# Changing a minibinder against HDc, one residue at a time

The target is HDc: MVYDLLISFGAPHSLSETVQKIVNNVSFSAETKSAESRERVRKLVEEVPELGVVQDADRLDAIGAVGIGRTFTFGGAMEAKGTTKGKGRGMQETIQHFVDKLELLEGLMKTAEGRRLAAERTRRLRLFREWWGEEIGVALGIQ

The starting minibinder is: MRTEEQYKEKFDFIKKNLDKINKSKNPSEEQRLIFYAALIGYIFKGLEDEEVKKYFKEKLKEIL

Predicted starting complex, target first:
Amino acid sequence: MVYDLLISFGAPHSLSETVQKIVNNVSFSAETKSAESRERVRKLVEEVPELGVVQDADRLDAIGAVGIGRTFTFGGAMEAKGTTKGKGRGMQETIQHFVDKLELLEGLMKTAEGRRLAAERTRRLRLFREWWGEEIGVALGIQ
Amino acid sequence: MRTEEQYKEKFDFIKKNLDKINKSKNPSEEQRLIFYAALIGYIFKGLEDEEVKKYFKEKLKEIL
Repeated sequence: MVYDLLISFGAPHSLSETVQKIVNNVSFSAETKSAESRERVRKLVEEVPELGVVQDADRLDAIGAVGIGRTFTFGGAMEAKGTTKGKGRGMQETIQHFVDKLELLEGLMKTAEGRRLAAERTRRLRLFREWWGEEIGVALGIQ
Repeated sequence: MRTEEQYKEKFDFIKKNLDKINKSKNPSEEQRLIFYAALIGYIFKGLEDEEVKKYFKEKLKEIL
């Protein structure tokens, strides 16, 4: 737990509790799984604005040109190893992940700078998915 | 796996936006928020990355 690590460095208990609370609430899936979870996180961001900053930083890292590269790298590596336990994300499922999560992150940004950066990075995701669809259609001859 | 430069970018974003929240608060408040940024970068990159762990441990010593 991050709390224990902070304590081991001599950090105050209240700071360590706050950081642990932030870490426990960064997840996109945990925030969006229900209306109750979204409201709980919204209220927590009002009480601890630092959560919103950390959420934005983590989520911005997942979108845009570098985020595209990372998403396909994970999908390809997991697919190549799919005969073990891991279920890799195929290329089509990786593109679907853009729609299911990555392109939704813009609407969940909590800071003004996060929203500004996410707008451009999300535009890049949509363009890439559009190019992908056009080229796949050409490759299959069906358009 | 991220490099130190990639962690620095995330850290700089966090620090810049935490400074906006804290607007001229006393130095201990600003250092506390930099502490958040350093530690969160550490946690999200995993405890097993020894180079990242060393980097953030050194940053924590500068703050604490």

Every structure and outcome here is a prediction, and none comes from a measurement.

1. I40T leaves the ranking about where it was. This position in the binder's second helix makes no lasting contact with the target as either isoleucine or the smaller, more polar threonine, which may be why the swap matters so little. The starting design remains the current lead.

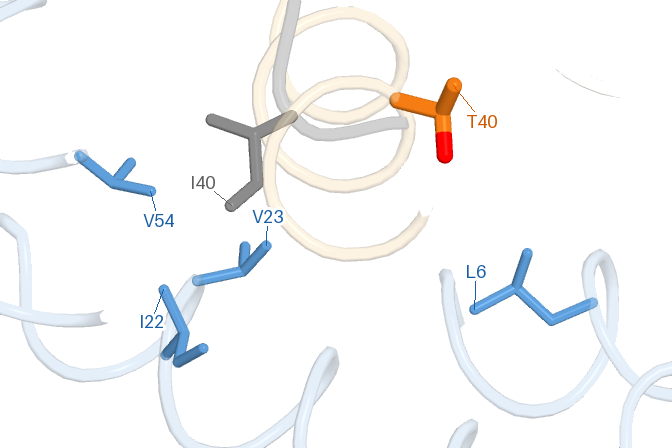
I40T, with the old side chain in gray, the new one in orange, and target residues L6, I22, V23 and V54 in blue. The close-ups each come from a single predicted structure, whose polar contacts are dashed; only those that persist from model to model count as bonds in the text.

2. L64M is level with the lead by the score and is not kept. Leucine at the binder's C-terminus rests against target F9. Methionine, also hydrophobic but more flexible, preserves that contact and reaches target G10, to no evident benefit.

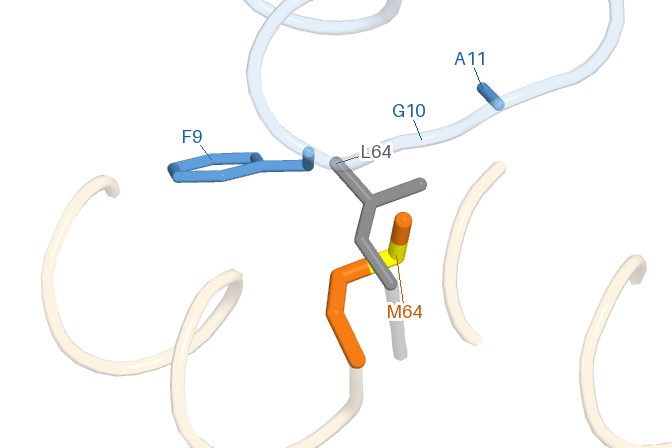
L64M beside target F9, G10 and A11, with the old binder overlaid on the new pose.

3. Q6M is predicted to leave binding much the same, so the lead stands. In the first helix, glutamine only grazes target R70, whereas methionine lies against it. Elsewhere, binder R2 loses both a salt bridge to target D61 and a like-charge encounter with R70, and binder K57 leaves target F9. The gains and losses may cancel.

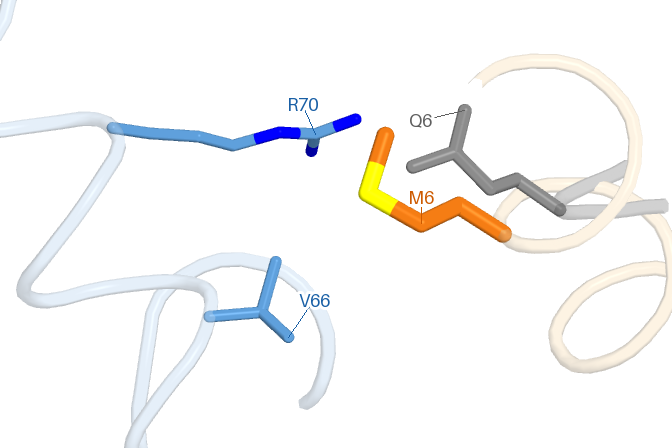
Q6M with target V66 and R70.

4. L64V ranks alongside the lead and is set aside. The shorter valine gives up leucine's steady contact with target F9, suggesting that this terminal contact contributes little in the starting design.

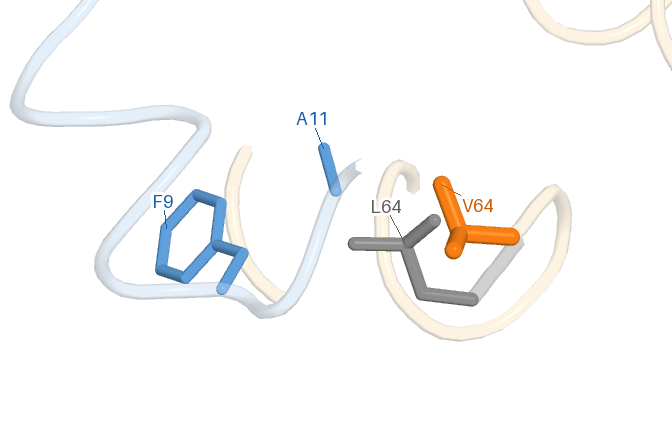
L64V with target F9 and A11.

5. L60F is neither favored nor disfavored by the calculation, and leucine stays. From the third helix, L60 touches target F9, and the larger phenylalanine adds target L6. This greasy patch seems to accept either hydrophobic side chain without rewarding extra bulk.

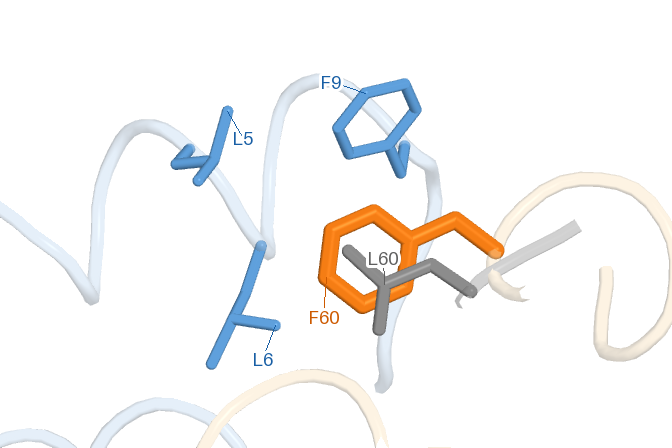
L60F with target L5, L6 and F9.

6. F35N makes no real difference to the ranking and is not adopted. The phenylalanine in the second helix leans on target L15, while asparagine just brushes target E50. Apparently the aromatic ring is dispensable.

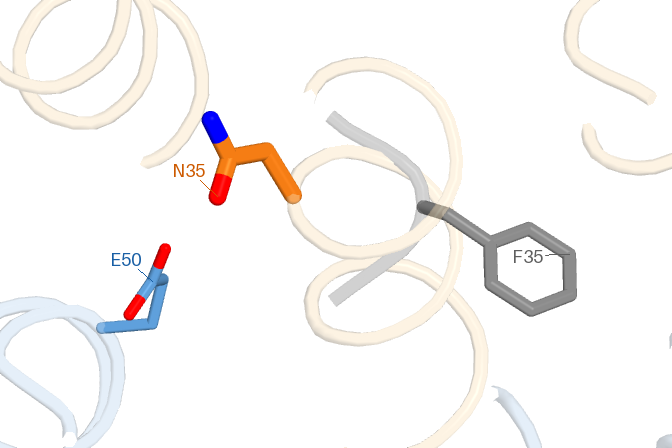
F35N near target E50, with the old binder overlaid on the new pose.

7. F35A is predicted to boost binding and becomes the current lead. Position 35 trades target L15 for contact with target E50, and the binder shifts. Binder K10 gains hydrogen bonds to the backbone of target A57 and D58, and binder F13 meets target V53. In exchange, K10 stops packing against target D61, and binder K57 leaves target F9. Since asparagine also removes the ring but brings no gain, alanine's smaller size or its liking for helices may be what helps.

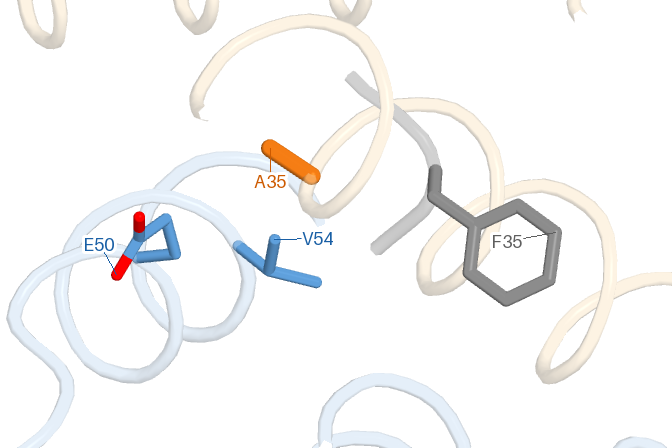
F35A near target E50 and V54, with the old binder overlaid on the new pose.

8. A38E ranks far worse than the lead and is dropped. The alanine, in the second helix, sits against target I22. With glutamate, the calculation cannot place the binder reliably, so there are no new contacts to read. A likely reason is that a longer, charged side chain fits poorly where a methyl group meets a hydrophobic surface.

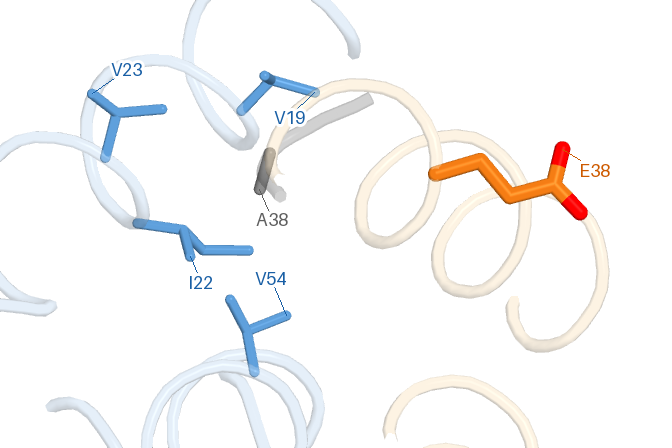
A38E placed on the earlier design's pose, with target V19, I22, V23 and V54.

9. L60R is strongly disfavored by the calculation, leaving the lead unchanged. Binder L60 now nestles against target L5, L6 and F9, and the arginine design yields no trustworthy arrangement of the complex. Given that phenylalanine is tolerated in the starting design, the trouble is probably a charge on this nonpolar patch more than size alone.

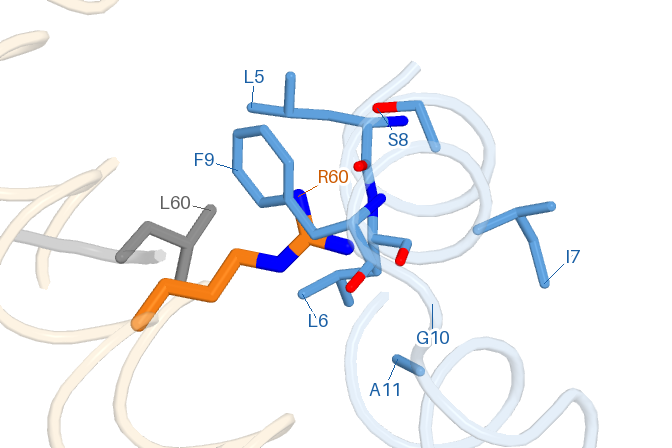
L60R placed on the earlier design's pose, with target residues L5 through A11.

10. R2F is superior by the score and joins F35A in the current lead. In this comparison, neither side chain in the N-terminal loop holds a steady contact with the target, so local contacts do not explain the gain. Farther away, binder E30, L39 and L47 pick up target L15, V54 and V2, respectively, while binder F13, L33 and Y42 let go of target V53, L15 and V23.

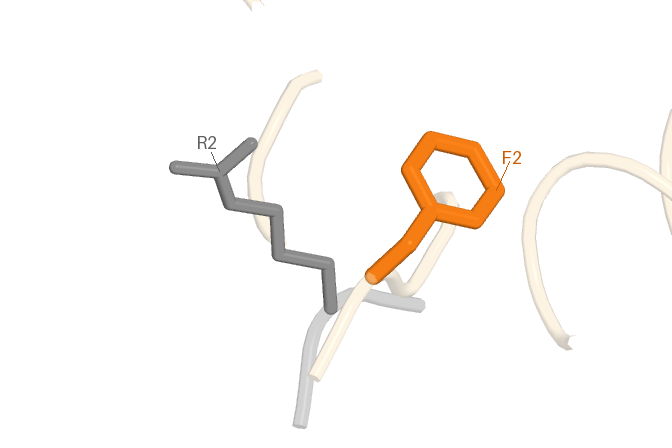
R2F, with the old binder overlaid on the new pose and no target residue near enough to draw.

11. K20R is predicted to diminish binding, so lysine stays. Both residues form a salt bridge from the first helix to target E113, but binder K10 loses its hydrogen bond to the backbone of target A57. The bulkier arginine tip may nudge the helix unfavorably in this pose.

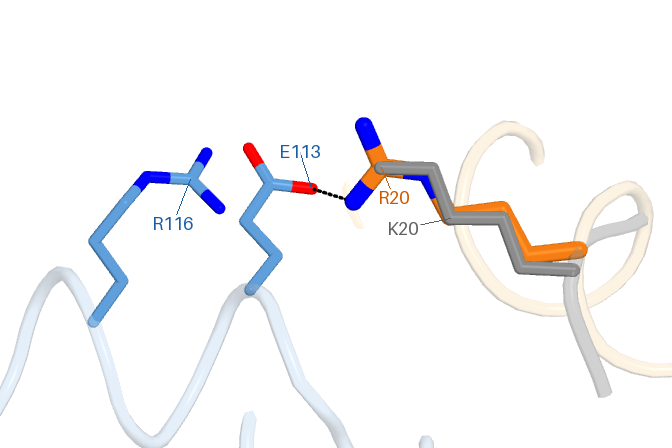
K20R with target E113 and R116.

12. F13N ranks better and is carried forward with F35A and R2F. The phenylalanine in the first helix lies across target D56, A57, L60, E113 and G114. Asparagine instead hydrogen bonds to target D61, and the binder repositions. Binder K10 now touches target R70, and binder I14 leaves target V53 while gaining D58 and D61. Gone are K10's bond to the target A57 backbone and binder K16's salt bridge with target E113. A compact hydrogen-bond donor plausibly suits this acidic stretch, though the new pose may matter as much.

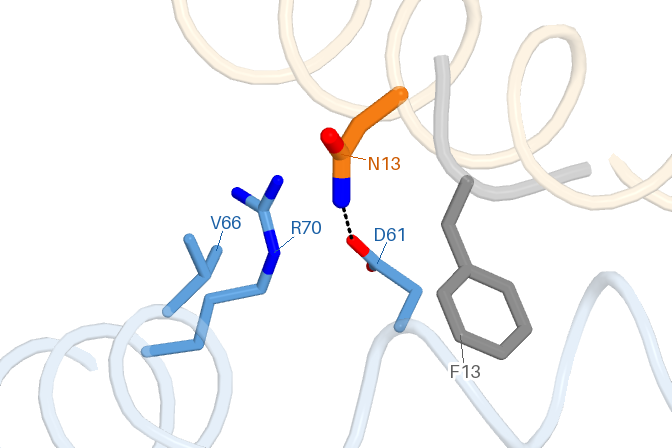
F13N near target D61, V66 and R70, with the old binder overlaid on the new pose.

13. K20R, now made in the new lead, ranks about the same and is not kept. Lysine here rests on target L117, near the positive target R121. Arginine retains L117 and adds packing and a salt bridge with target E113, but sits near another positive residue, target R116. The added bridge brings no net gain, and the contrast with design 11 suggests that a change's effect depends on the pose around it.

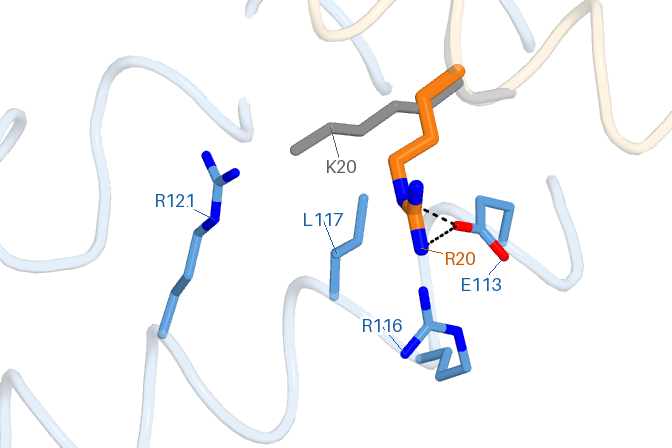
K20R with target E113, R116, L117 and R121.

14. F44L has little effect on predicted binding, and the lead holds. Phenylalanine in the second helix presses on target L5, which leucine hardly reaches. Binder L18 gains target V53 as binder K57 loses target F9, perhaps an even trade overall.

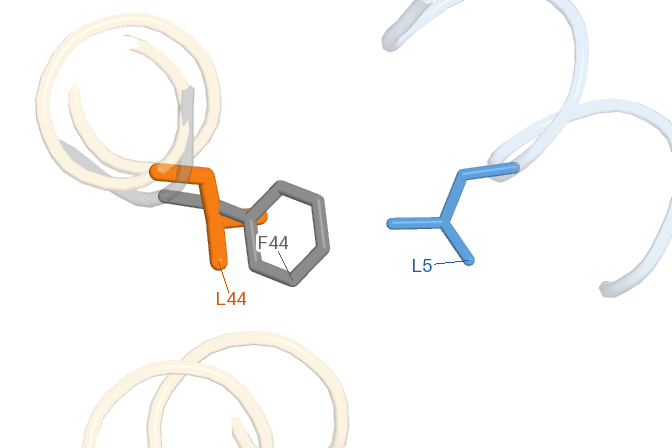
F44L with target L5.

15. N13S roughly ties the lead by the score, so asparagine remains. Serine keeps the hydrogen bond to target D61, and binder L18 gains contact with target V53. The tie supports the idea that a small polar donor is enough here.

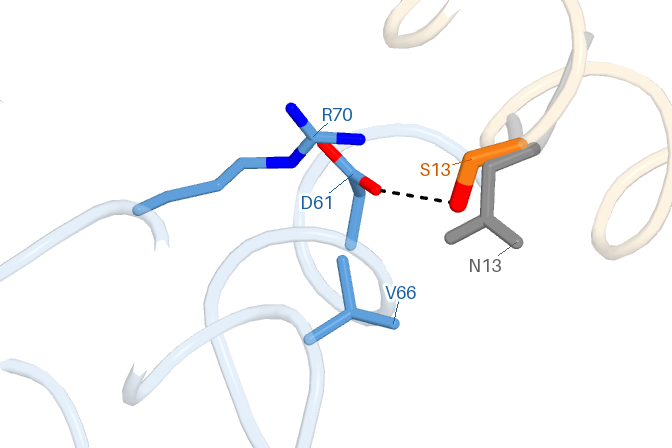
N13S with target D61, V66 and R70.

16. A37T comes out about even with the lead and is not adopted. Alanine in the second helix touches target V19, and threonine reaches target L6 as well. Binder A35 gains contact with target E50, while binder L60 loses target L5. There seems to be room for a slightly larger residue, but no reward for filling it.

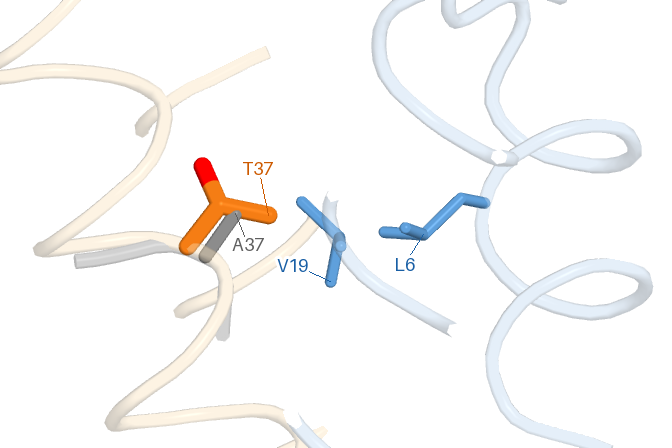
A37T with target L6 and V19.

The best overall is design 12, which combines R2F, F13N and F35A and ranks far better than the start, with a confidently predicted interface. Its sequence is: MFTEEQYKEKFDNIKKNLDKINKSKNPSEEQRLIAYAALIGYIFKGLEDEEVKKYFKEKLKEIL

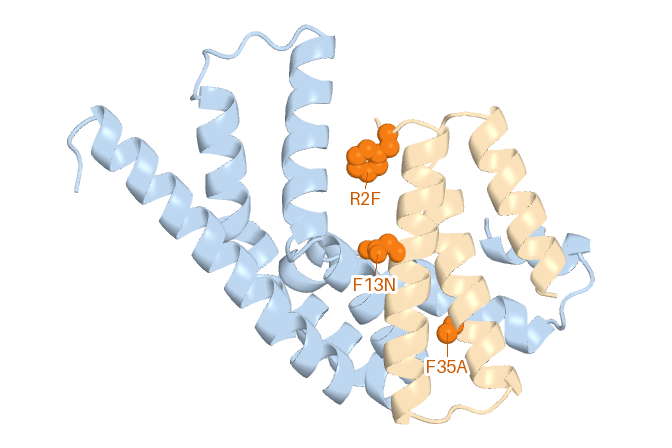
The final complex, with the target in pale blue, the binder in pale orange and the side chains that differ from the start as orange spheres.

What does HDc want from a binder? The predictions favor nonpolar side chains against its hydrophobic helices. Binder L60 covers target L5, L6 and F9, with F44 and L64 on the same patch, while binder I34, A37 and A38 meet target L15, V19 and I22. Position 60 appears to need a hydrophobic residue such as leucine or phenylalanine, and position 38 is safest as alanine. Positions 37, 44 and 64 tolerate modest changes.

Along the target's stretch from E50 to D61, the predictions favor alanine at binder position 35 and a small hydrogen-bond donor, asparagine or serine, at position 13, in place of phenylalanine at each. Binder K10, I14, N17 and I21 also line this surface in the model, though none is tested by a change. Phenylalanine is preferred to arginine at binder position 2, for reasons that remain unclear.

Above all, the calculations argue against long, charged side chains at binder positions 38 and 60. Arginine at position 20 is neutral at best, and enlarging a side chain just to touch more of the target brings no predicted gain in these designs.